# Charge and grease on one face: a nanobody against a YgiT-type zinc finger protein

The binding site considered here poses a mixed chemical problem. Exposed aromatic side chains offer a binder greasy surface to cover, but acidic and basic residues crowd around them, so a side chain that suits one spot may clash in charge or size with the next. The target is a YgiT-type zinc finger protein from an Anaerolineales bacterium, and the binder is a nanobody, a single antibody domain that makes contact mainly through three loops, CDR1, CDR2 and CDR3. Structures and outcomes alike were computed, not measured, and whether any of these designs really binds is unknown.

Target sequence: MKDERDICPTCGSEMTDKIIDYSDWNDGHLLVVRDVPVRECQAGGHRFFSARVARALERLFELDRQRKLEPIETMEVPVVKLELVA

Starting nanobody sequence: QVQLVESGGGSVQAGGSLRLSCAASGNTSIIVATGWFRQAPGKEREGVAALIRMNRRTYYADSVKGRFTVSLDNAKNTVYLQMNSLKPEDTALYYCAANDWVSLDDYLNEAYYDYWGQGTQVTVSA

A model of the two together, with the target as the first chain:
């Protein structure tokens, strides 16, 4: 893996390893993935997934679309409508 | 090692359509993001559209939104750019680009793409 970047292509600052929760809409619902490795630049906070991580997320999203994903937990998410006052 | 070859460019009149293809070969399993970029004479290269494989999301420059559509044929390792309602301003050399990293923002930034094709010319006459 010598192609890993130590310098952010956007801002030029040093990249570091972080672990994040990644959430995204998938097939009409919200999927939250815990413990996702990212590379993050120190100055700008720009974040990148490696190909390996991106492929793993792709597999999870596909299993979820097929209703074959076994979640470790579920959460209740409130959904509200914005009402603007005239 | 990944090679990208664009095709489908040509000349059309304003209002017409073209479909560009970007065929990938080599170690294509590492490709997780694909973008289309264009460069008109005397201008800087700009992002046009991107497709992120993991979540199937597509992104477009405001100037082409609603007119251009990017899609993937995974079996052929080929990404398409369908260009409808073409305008003379769309005249440019169009490049396919790919990467084995996924940015979490700004998917049309050319700095995020390491693999590039040679380009295919699109010319739109008034």
């Amino acid at each position: 893996m010598k192609d890993e970047r130590d310098i952010c292509p956007t801002c030029g600052s040093e990249m570091t390893d972080k672990i994040i929760d990644y959430s995204d809409w998938n097939d009409g619902h919200l999927l939250v993935v815990r413990d996702v490795p990212v590379r993050e630049c120190q100055a700008g906070g720009h974040r990148f997934f490696s190909a390996r991580v991106a492929r793993a997320l792709e597999r999870l999203f596909e299993l979820d679309r097929q209703r074959k994903l076994e979640p470790i937990e579920t959460m209740e998410v409130p959904v509200v409508k914005l009402e603007l006052v005239a | 090692q990944v090679q990208l070859v664009e095709s489908g460019g040509g000349s059309v009149q304003a209002g017409g359509s073209l479909r560009l293809s970007c065929a990938a070969s080599g170690n294509t399993s590492i490709i997780v993001a694909t973008g289309w970029f264009r460069q008109a004479p005397g201008k800087e290269r700009e992002g046009v559209a991107a497709l992120i494989r993991m979540n199937r999301r597509t992104y477009y420059a405001d100037s082409v939104k609603g007119r251009f559509t990017v899609s993937l044929d995974n079996a052929k390792n080929t990404v398409y750019l369908q260009m409808n309602s073409l305008k003379p301003e769309d005249t440019a050399l169009y490049y396919c680009a790919a990467n084995d990293w996924v940015s979490l923002d700004d998917y049309l930034n050319e700095a995020y793409y390491d693999y590039w094709g040679q380009g295919t010319q699109v010319t739109v006459s008034a």

Residues are numbered sequentially along each chain as shown. In the starting model, the nanobody's CDR3 ran beside a target strand, with backbone hydrogen bonds pairing D100 with the target's A51, V102 with F49, and L104 with R47. CDR2 lay against a target helix, placing M54 on a greasy patch and its arginines near the target's D24, E58 and E62. CDR1 reached the target around R55. Each mutation below was made on the best design so far, called the reference.

## The acidic residues of CDR3

The first step replaced one acidic residue of CDR3, D105->Y, and brought a predicted loss. In the reference, D105 only grazed the target's H46; the tyrosine kept no steady contact with the target at all. The acid may have suited the neighborhood of a histidine better than a bulky neutral ring did. The starting design remained the reference.

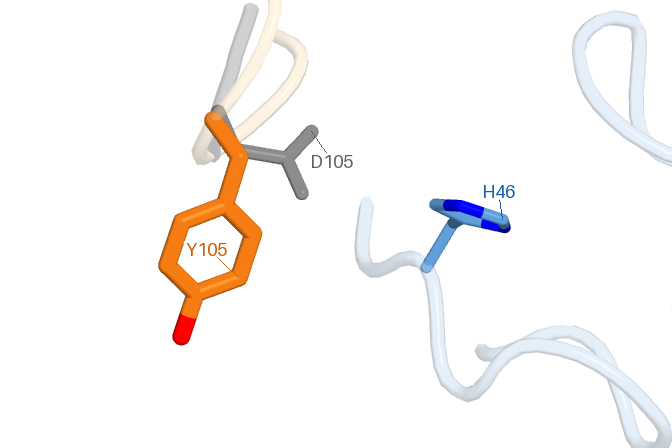
Close-up of D105->Y near the target's H46, with the old side chain in gray, the new one in orange and the target's residues in blue. Throughout, dashed lines are the polar contacts of just the one model drawn; the description keeps to bonds found in a majority of the models.

The second step changed another acid, near the end of CDR3: D114->Q. This too was a predicted loss. D114 had formed a salt bridge with the target's R5, whereas glutamine, similar in character but uncharged, made only a hydrogen bond to it. The missing negative charge opposite an arginine is the likely reason, and new packing of the binder's V102 on the target's F49 did not make up for it. The reference was unchanged.

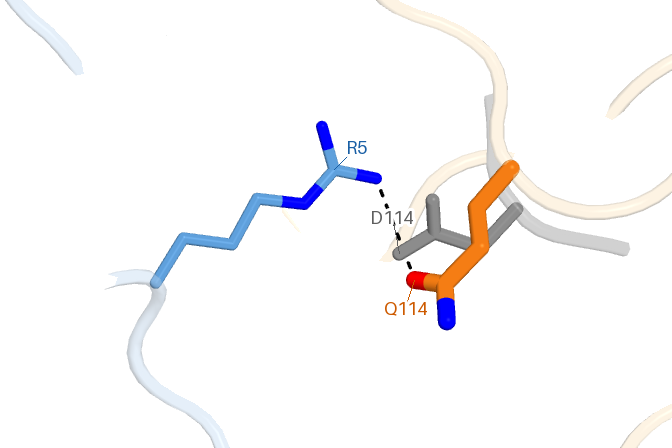
Close-up of D114->Q and the target's R5.

## CDR2 and the strand-pairing stretch of CDR3

Four mutations came together in the third step, N55->L+R56->K+W101->Y+V102->L, and the result was a large predicted loss. In CDR2, N55 had made a hydrogen bond to the target's D24 and packed on F61; leucine merely brushed that area. K56 kept the salt bridge of R56 with the target's E62. In CDR3, Y101 and L102 touched more of the target than their predecessors, and the backbone pairing of position 102 with F49 survived. The lost polar contact with D24 may have contributed, but the step cannot say which mutation did the damage. The reference stayed in place.

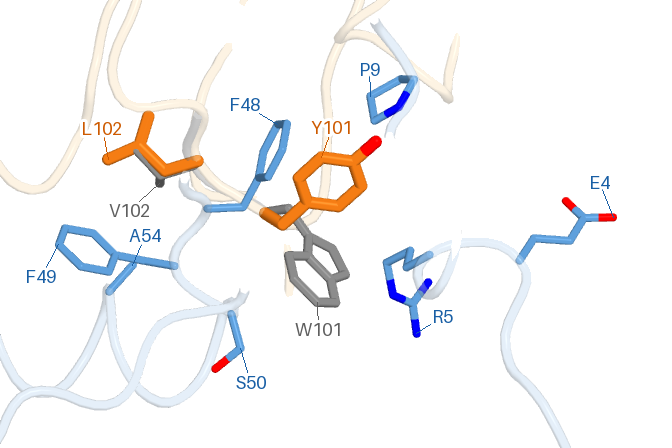
Close-up of W101->Y+V102->L beside the target's R5, F48, F49 and S50.

The fourth step combined V32->S in CDR1 with L104->A+A111->T+D114->L in CDR3. It gave another large predicted loss, and the model did not settle on a trustworthy arrangement, so the new contacts cannot be read. In the reference, V32 packed on the target's A51, A54 and R55, L104 on R47 and F49, and D114 paired with R5, while A111 made only slight contact with R5 and P9. Two greasy side chains had been cut back and a charge removed, which plausibly weakened the site, though the shares remain unknown. Nothing was carried forward.

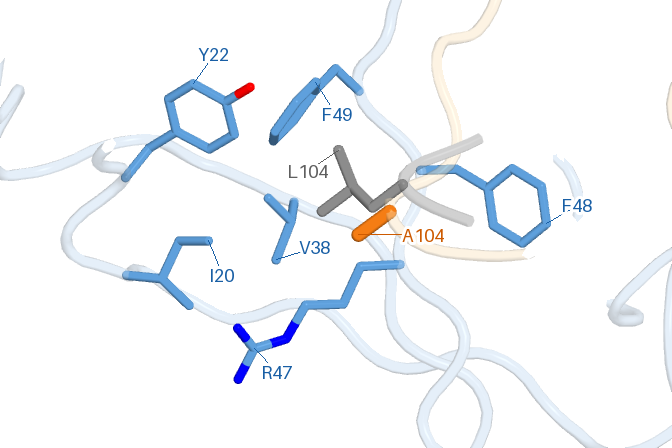
Close-up of L104->A among the target's Y22, R47, F48 and F49.

Step five was a single, conservative mutation in CDR2, M54->L, and it produced a predicted loss. M54 packed on the target's Y22, F49, A54, L57 and E58. Leucine kept all of these except A54. Both side chains are greasy, so the difference probably lies in size and shape: the shorter leucine may fill this patch less well. Methionine remained in the reference.

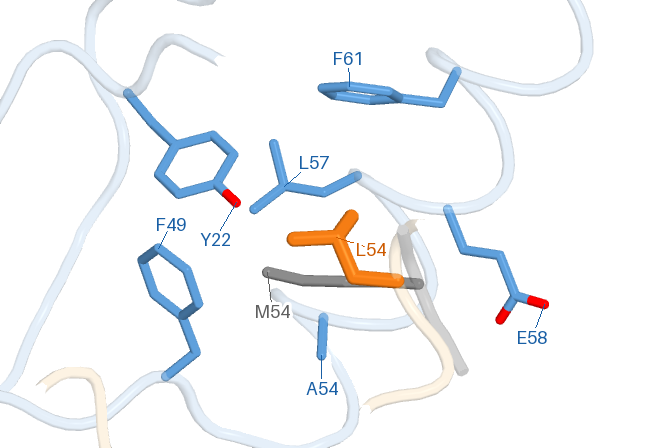
Close-up of M54->L over the target's Y22, F49, A54, L57 and E58.

## CDR3 beside F48, and the reach of CDR1

At step six, W101->R exchanged a large aromatic side chain of CDR3 for a long, positively charged one. The outcome was a predicted gain, and the mutation entered the reference. W101 had packed on the target's F48 and S50; R101 kept only F48. The improvement showed elsewhere, as the binder's D105 now packed on H46 and its side chain made a hydrogen bond to the backbone of R47. Those new contacts may explain the gain, since position 101 itself touched less than before.

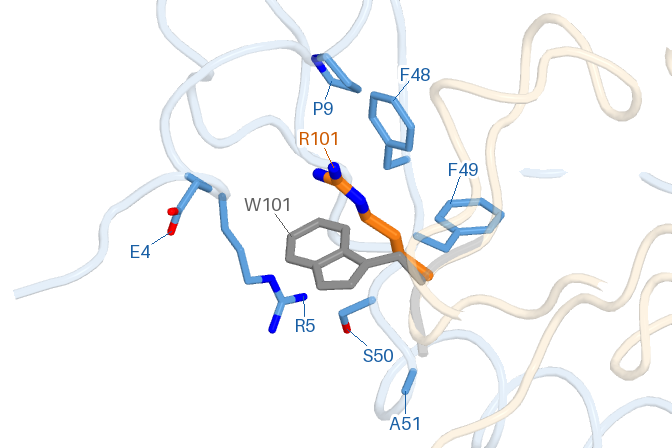
Close-up of W101->R near the target's R5, F48 and S50.

Step seven turned to CDR1 with S29->T, and there was essentially no predicted change. The backbone of residue 29 makes a hydrogen bond to the target's R55, and it did so with either side chain. Because the side chain takes no part in that bond, a small addition to it would be expected to matter little. The reference kept its serine.

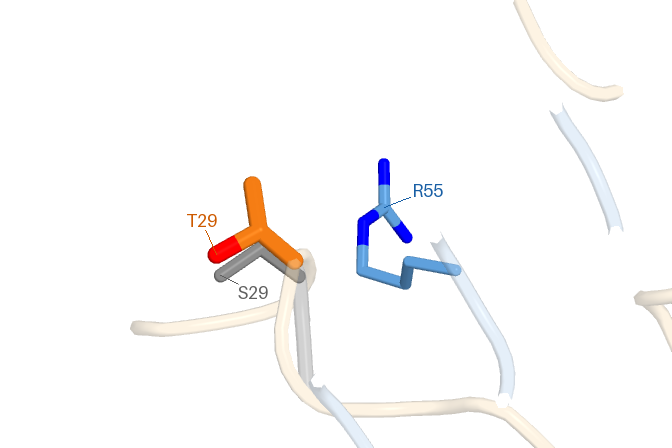
Close-up of S29->T beside the target's R55.

In the eighth step, S29->L+D100->Y+S103->R+D105->W were introduced together, with a large predicted loss. Again no reliable placement emerged. Beforehand, the backbones of S29 and D100 bonded to R55 and A51 respectively, S103 packed on F48, and D105 held H46 and the backbone of R47. All four replacements were bulkier, and crowding is a reasonable suspicion, but the mutations cannot be told apart. The reference was retained.

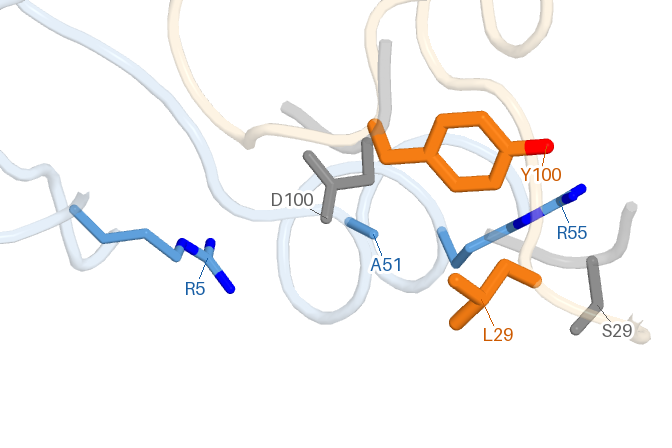
Close-up of D100->Y+S29->L, laid onto the earlier design's pose, near the target's R5, A51 and R55.

The ninth step added very little to the protein: V102->I, in the middle of the stretch that pairs with the target strand. Even so, it was a large predicted loss. The backbone hydrogen bonding with the target's F49 persisted, and the isoleucine even gained packing on A54. Since the visible contacts did not shrink, the best guess is that this position is tight and the extra bulk strained the fit. Valine stayed.

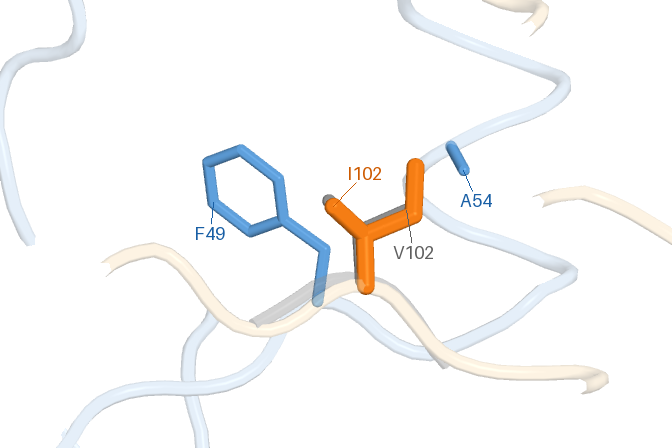
Close-up of V102->I with the target's F49 and A54.

## The greasy patch under CDR2, and the outer part of CDR3

Step ten returned to the CDR2 residue over the greasy patch with M54->F. This was a predicted gain, and phenylalanine joined the reference. Like leucine before it, F54 gave up the contact with the target's A54 and held on to Y22, F49, L57 and E58, but it also reached F61. A broad aromatic side chain probably suits a patch that is itself rich in aromatic rings.

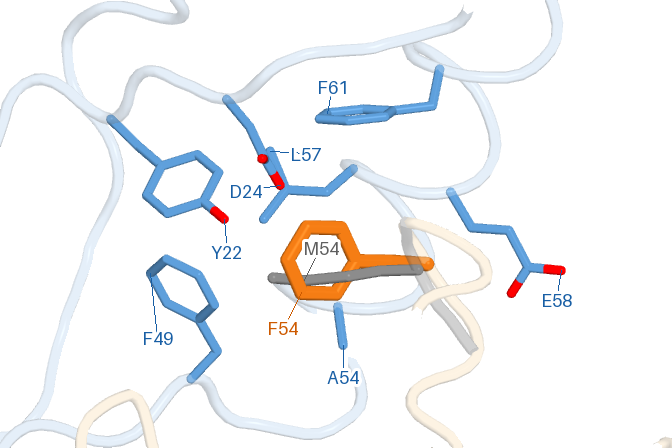
Close-up of M54->F over the target's Y22, F49, L57, E58 and F61.

The eleventh step, S29->D, placed a negative charge in CDR1, and the prediction hardly moved. The backbone hydrogen bond to the target's R55 was once more intact. The acidic side chain showed no contact of its own, which may be why its charge brought no benefit. Serine was kept in the reference.

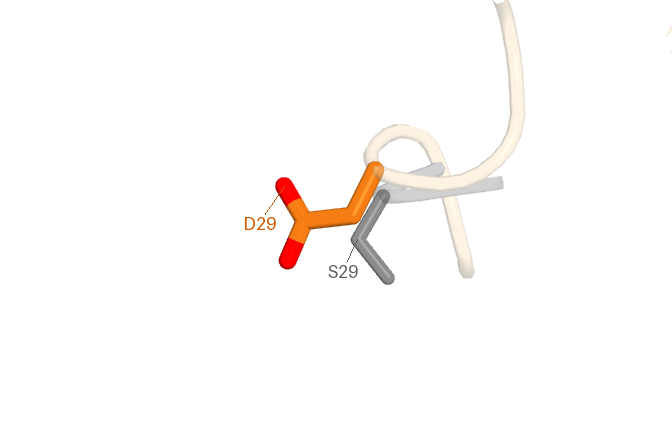
Close-up of S29->D, where no target residue is close enough to be drawn.

Step twelve joined R56->G in CDR2 to D105->F+A111->K+Y112->N in CDR3, and gave a predicted loss. Glycine abandoned the salt bridge with the target's E62 and the packing on R65. F105 still packed on H46 but lost the hydrogen bond to the backbone of R47. K111 and N112 had only light contact, where Y112 had packed on P9, T10 and F48 and made a hydrogen bond to T10. R101 gained packing on P9. The missing charge opposite E62 may be part of the cause; the combination leaves the rest open. The reference did not change.

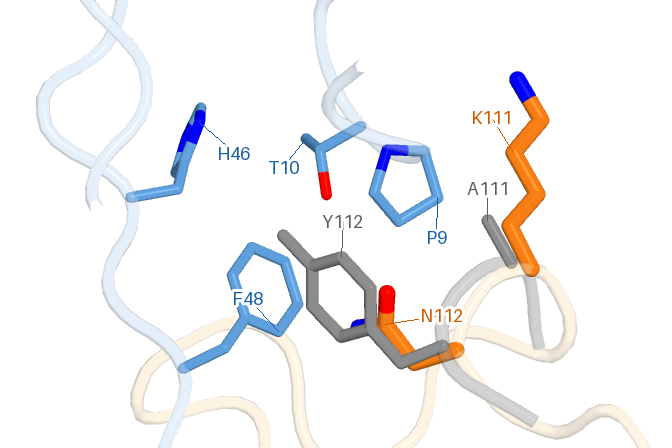
Close-up of Y112->N+A111->K near the target's P9, T10, H46 and F48.

The thirteenth step, S29->G+R101->S+D105->T+Y112->I, led to a large predicted loss. The backbone bond from position 29 to R55 survived. In CDR3, however, S101 only skimmed F48 and F49, where R101 had packed on F48 and on R5 despite their like charges. T105 lost the bond to the backbone of R47, and I112 kept F48 but lost P9 and T10. The binder's D100 also gave up a salt bridge with R5. The smaller side chains and lost polar contacts plausibly loosened this side of the interface, with no single mutation identifiable as the cause. The reference stood.

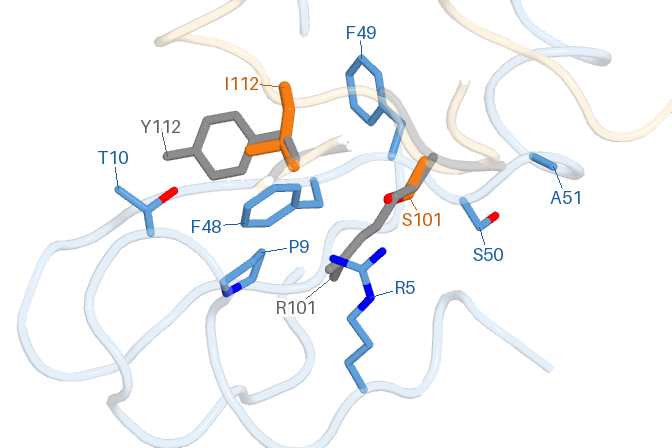
Close-up of R101->S+Y112->I near the target's R5, P9, T10 and F48.

## The rim of CDR2 and the face of CDR3 toward F48

Step fourteen combined R53->M in CDR2 with S103->A+D106->N+Y112->N in CDR3. It was a predicted gain, and all four mutations passed into the reference. The contacts do not explain it simply. M53 gave up the salt bridge of R53 with the target's E58, and D105 lost H46 and the backbone of R47. A103 still packed on F48, N106 lightly touched T10 and H46, and N112 kept the hydrogen bond to T10 without the tyrosine's packing. Elsewhere, the backbone of I31 gained a hydrogen bond to R55, and R101 packed on P9. One possible factor is that alanine is less polar than serine against F48, but the credit cannot be divided.

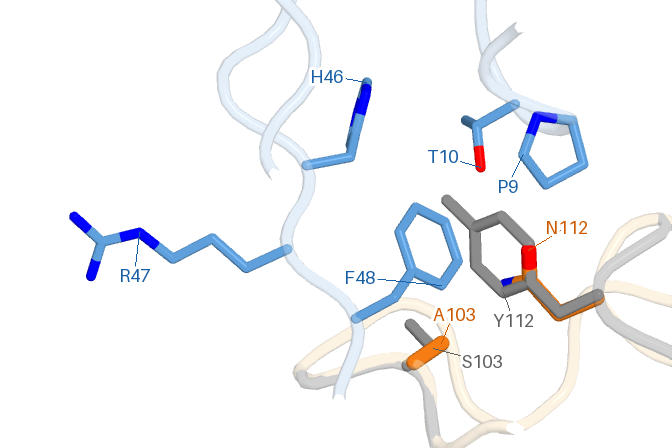
Close-up of Y112->N+S103->A near the target's P9, T10, H46 and F48.

## The arginines of CDR2

At step fifteen, R57->P removed a CDR2 arginine, with a large predicted loss. R57 had formed a salt bridge with the target's D24 and a hydrogen bond to the backbone of W25. Proline made no steady contact. N55 gained a hydrogen bond to R65, while R56 drew away from that same residue. Losing the positive charge opposite D24 is the likeliest explanation. R57 remained in the reference.

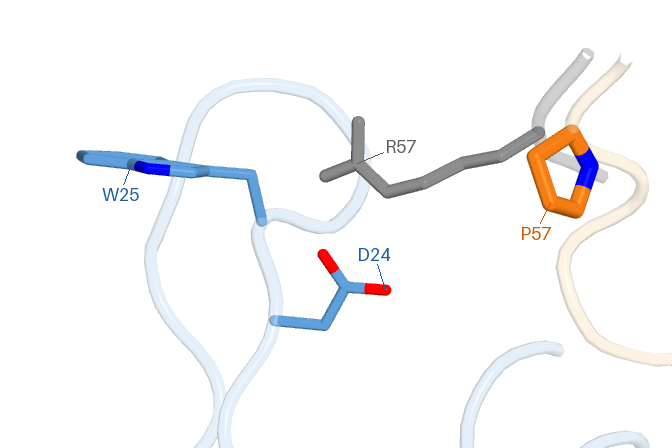
Close-up of R57->P with the target's D24 and W25.

Its neighbor was changed in the sixteenth step, R56->P, which gave a predicted loss. The salt bridge with the target's E62 disappeared, leaving only a faint contact with R65. F54 shifted from F61 to A54, and N55 found a hydrogen bond to the backbone of W25. As at position 57, the lost charge pair probably outweighed these small rearrangements. The arginine stayed.

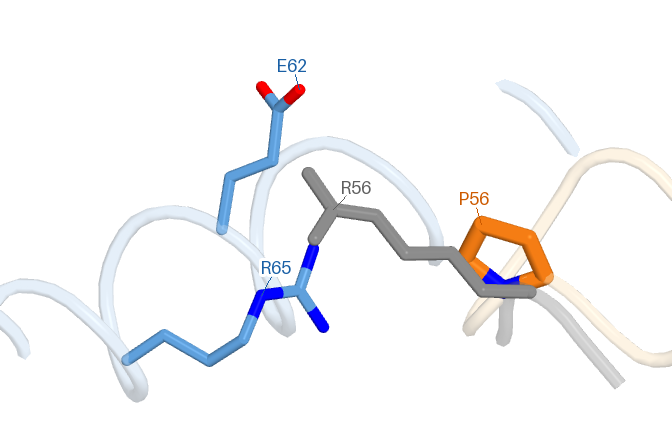
Close-up of R56->P with the target's E62 and R65.

## The core and edge of CDR3

The seventeenth step put a large aromatic side chain at the center of the strand pairing, V102->Y. The result was a large predicted loss. The backbone bonding with the target's F49 held and the new ring packed on F49, while L104 added packing on F48. But V32 lost R55 and A111 lost P9. Tyrosine is probably too large here, displacing its neighbors. Valine was retained.

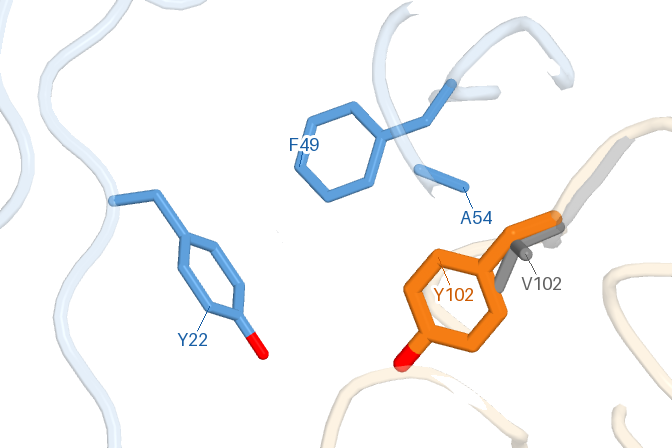
Close-up of V102->Y with the target's Y22, F49 and A54.

Step eighteen tried A111->K, at the edge of CDR3, and left the prediction about where it was. Alanine and lysine both packed on the target's P9. The added charge found no partner in the contacts, which fits the flat result. The reference kept alanine.

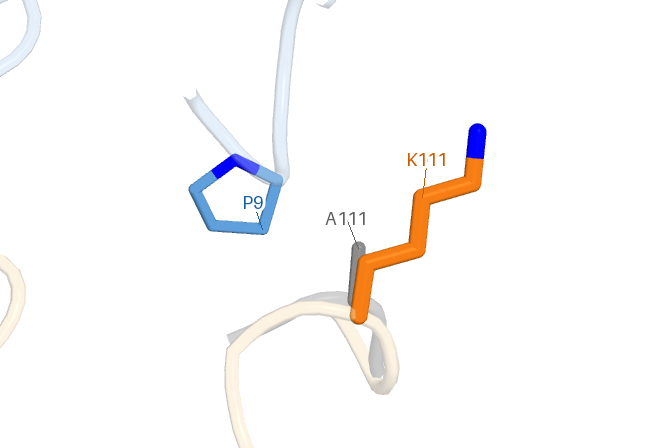
Close-up of A111->K beside the target's P9.

Step nineteen trimmed a greasy side chain of CDR3 with L104->V, for a predicted loss. The backbone bonding with the target's R47 and the packing on R47 and F49 were all still present, and V102 gained packing on F49. The listed contacts therefore do not account for the loss; valine's smaller size may simply fill the space less well. The reference remained as it was after step fourteen.

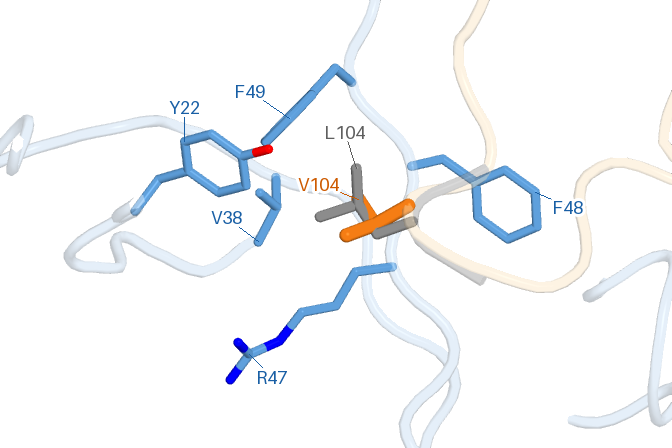
Close-up of L104->V near the target's R47, F48 and F49.

## The resulting interface

The best design was the one reached at step fourteen, carrying W101->R, M54->F and R53->M+S103->A+D106->N+Y112->N. Together these amounted to a large predicted gain over the starting nanobody.

Final nanobody sequence: QVQLVESGGGSVQAGGSLRLSCAASGNTSIIVATGWFRQAPGKEREGVAALIMFNRRTYYADSVKGRFTVSLDNAKNTVYLQMNSLKPEDTALYYCAANDRVALDNYLNEANYDYWGQGTQVTVSA

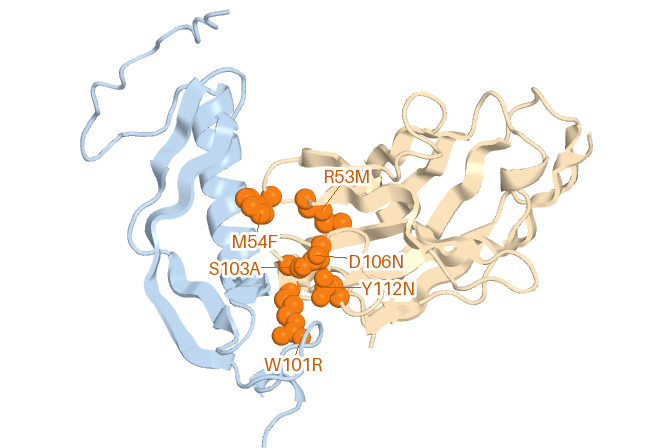
The whole final complex, with the target in pale blue, the binder in pale orange and the side chains that differ from the start as orange spheres.

## What this target wants from a binder

The predictions favor a binder that covers the target's aromatic patch while matching the charges around it. In CDR2, position 54 wants a large, greasy side chain: phenylalanine was favored over methionine, and methionine over leucine. Positions 56 and 57 want positive charge, facing E62 and D24 respectively. Proline was disfavored at both, although its rigidity may have added to the harm. N55 also reaches D24, but its replacement was tried only in company.

In CDR3, position 102 wants valine. Isoleucine and tyrosine each brought large predicted losses, so extra bulk is best avoided even when it adds contacts. Position 104 wants a full-sized greasy side chain such as leucine. At 101, arginine was favored over tryptophan, although it lies near the like-charged R5. An alanine at 103 and an asparagine at 112 are compatible with the best design, but their separate worth is unproven, as is that of M53 and N106.

Acidic residues near R5 and H46 deserve care. Replacing D105 or D114 alone was unfavorable in the starting design, yet in the final model D100 holds the salt bridge with R5, while D114 sits close to the like-charged E4 and D105 has lost its earlier contacts. Their present value is therefore uncertain. Positions 29 and 111 tolerate small or charged changes with little predicted effect: the first works through its backbone, and the second needs only to rest against P9.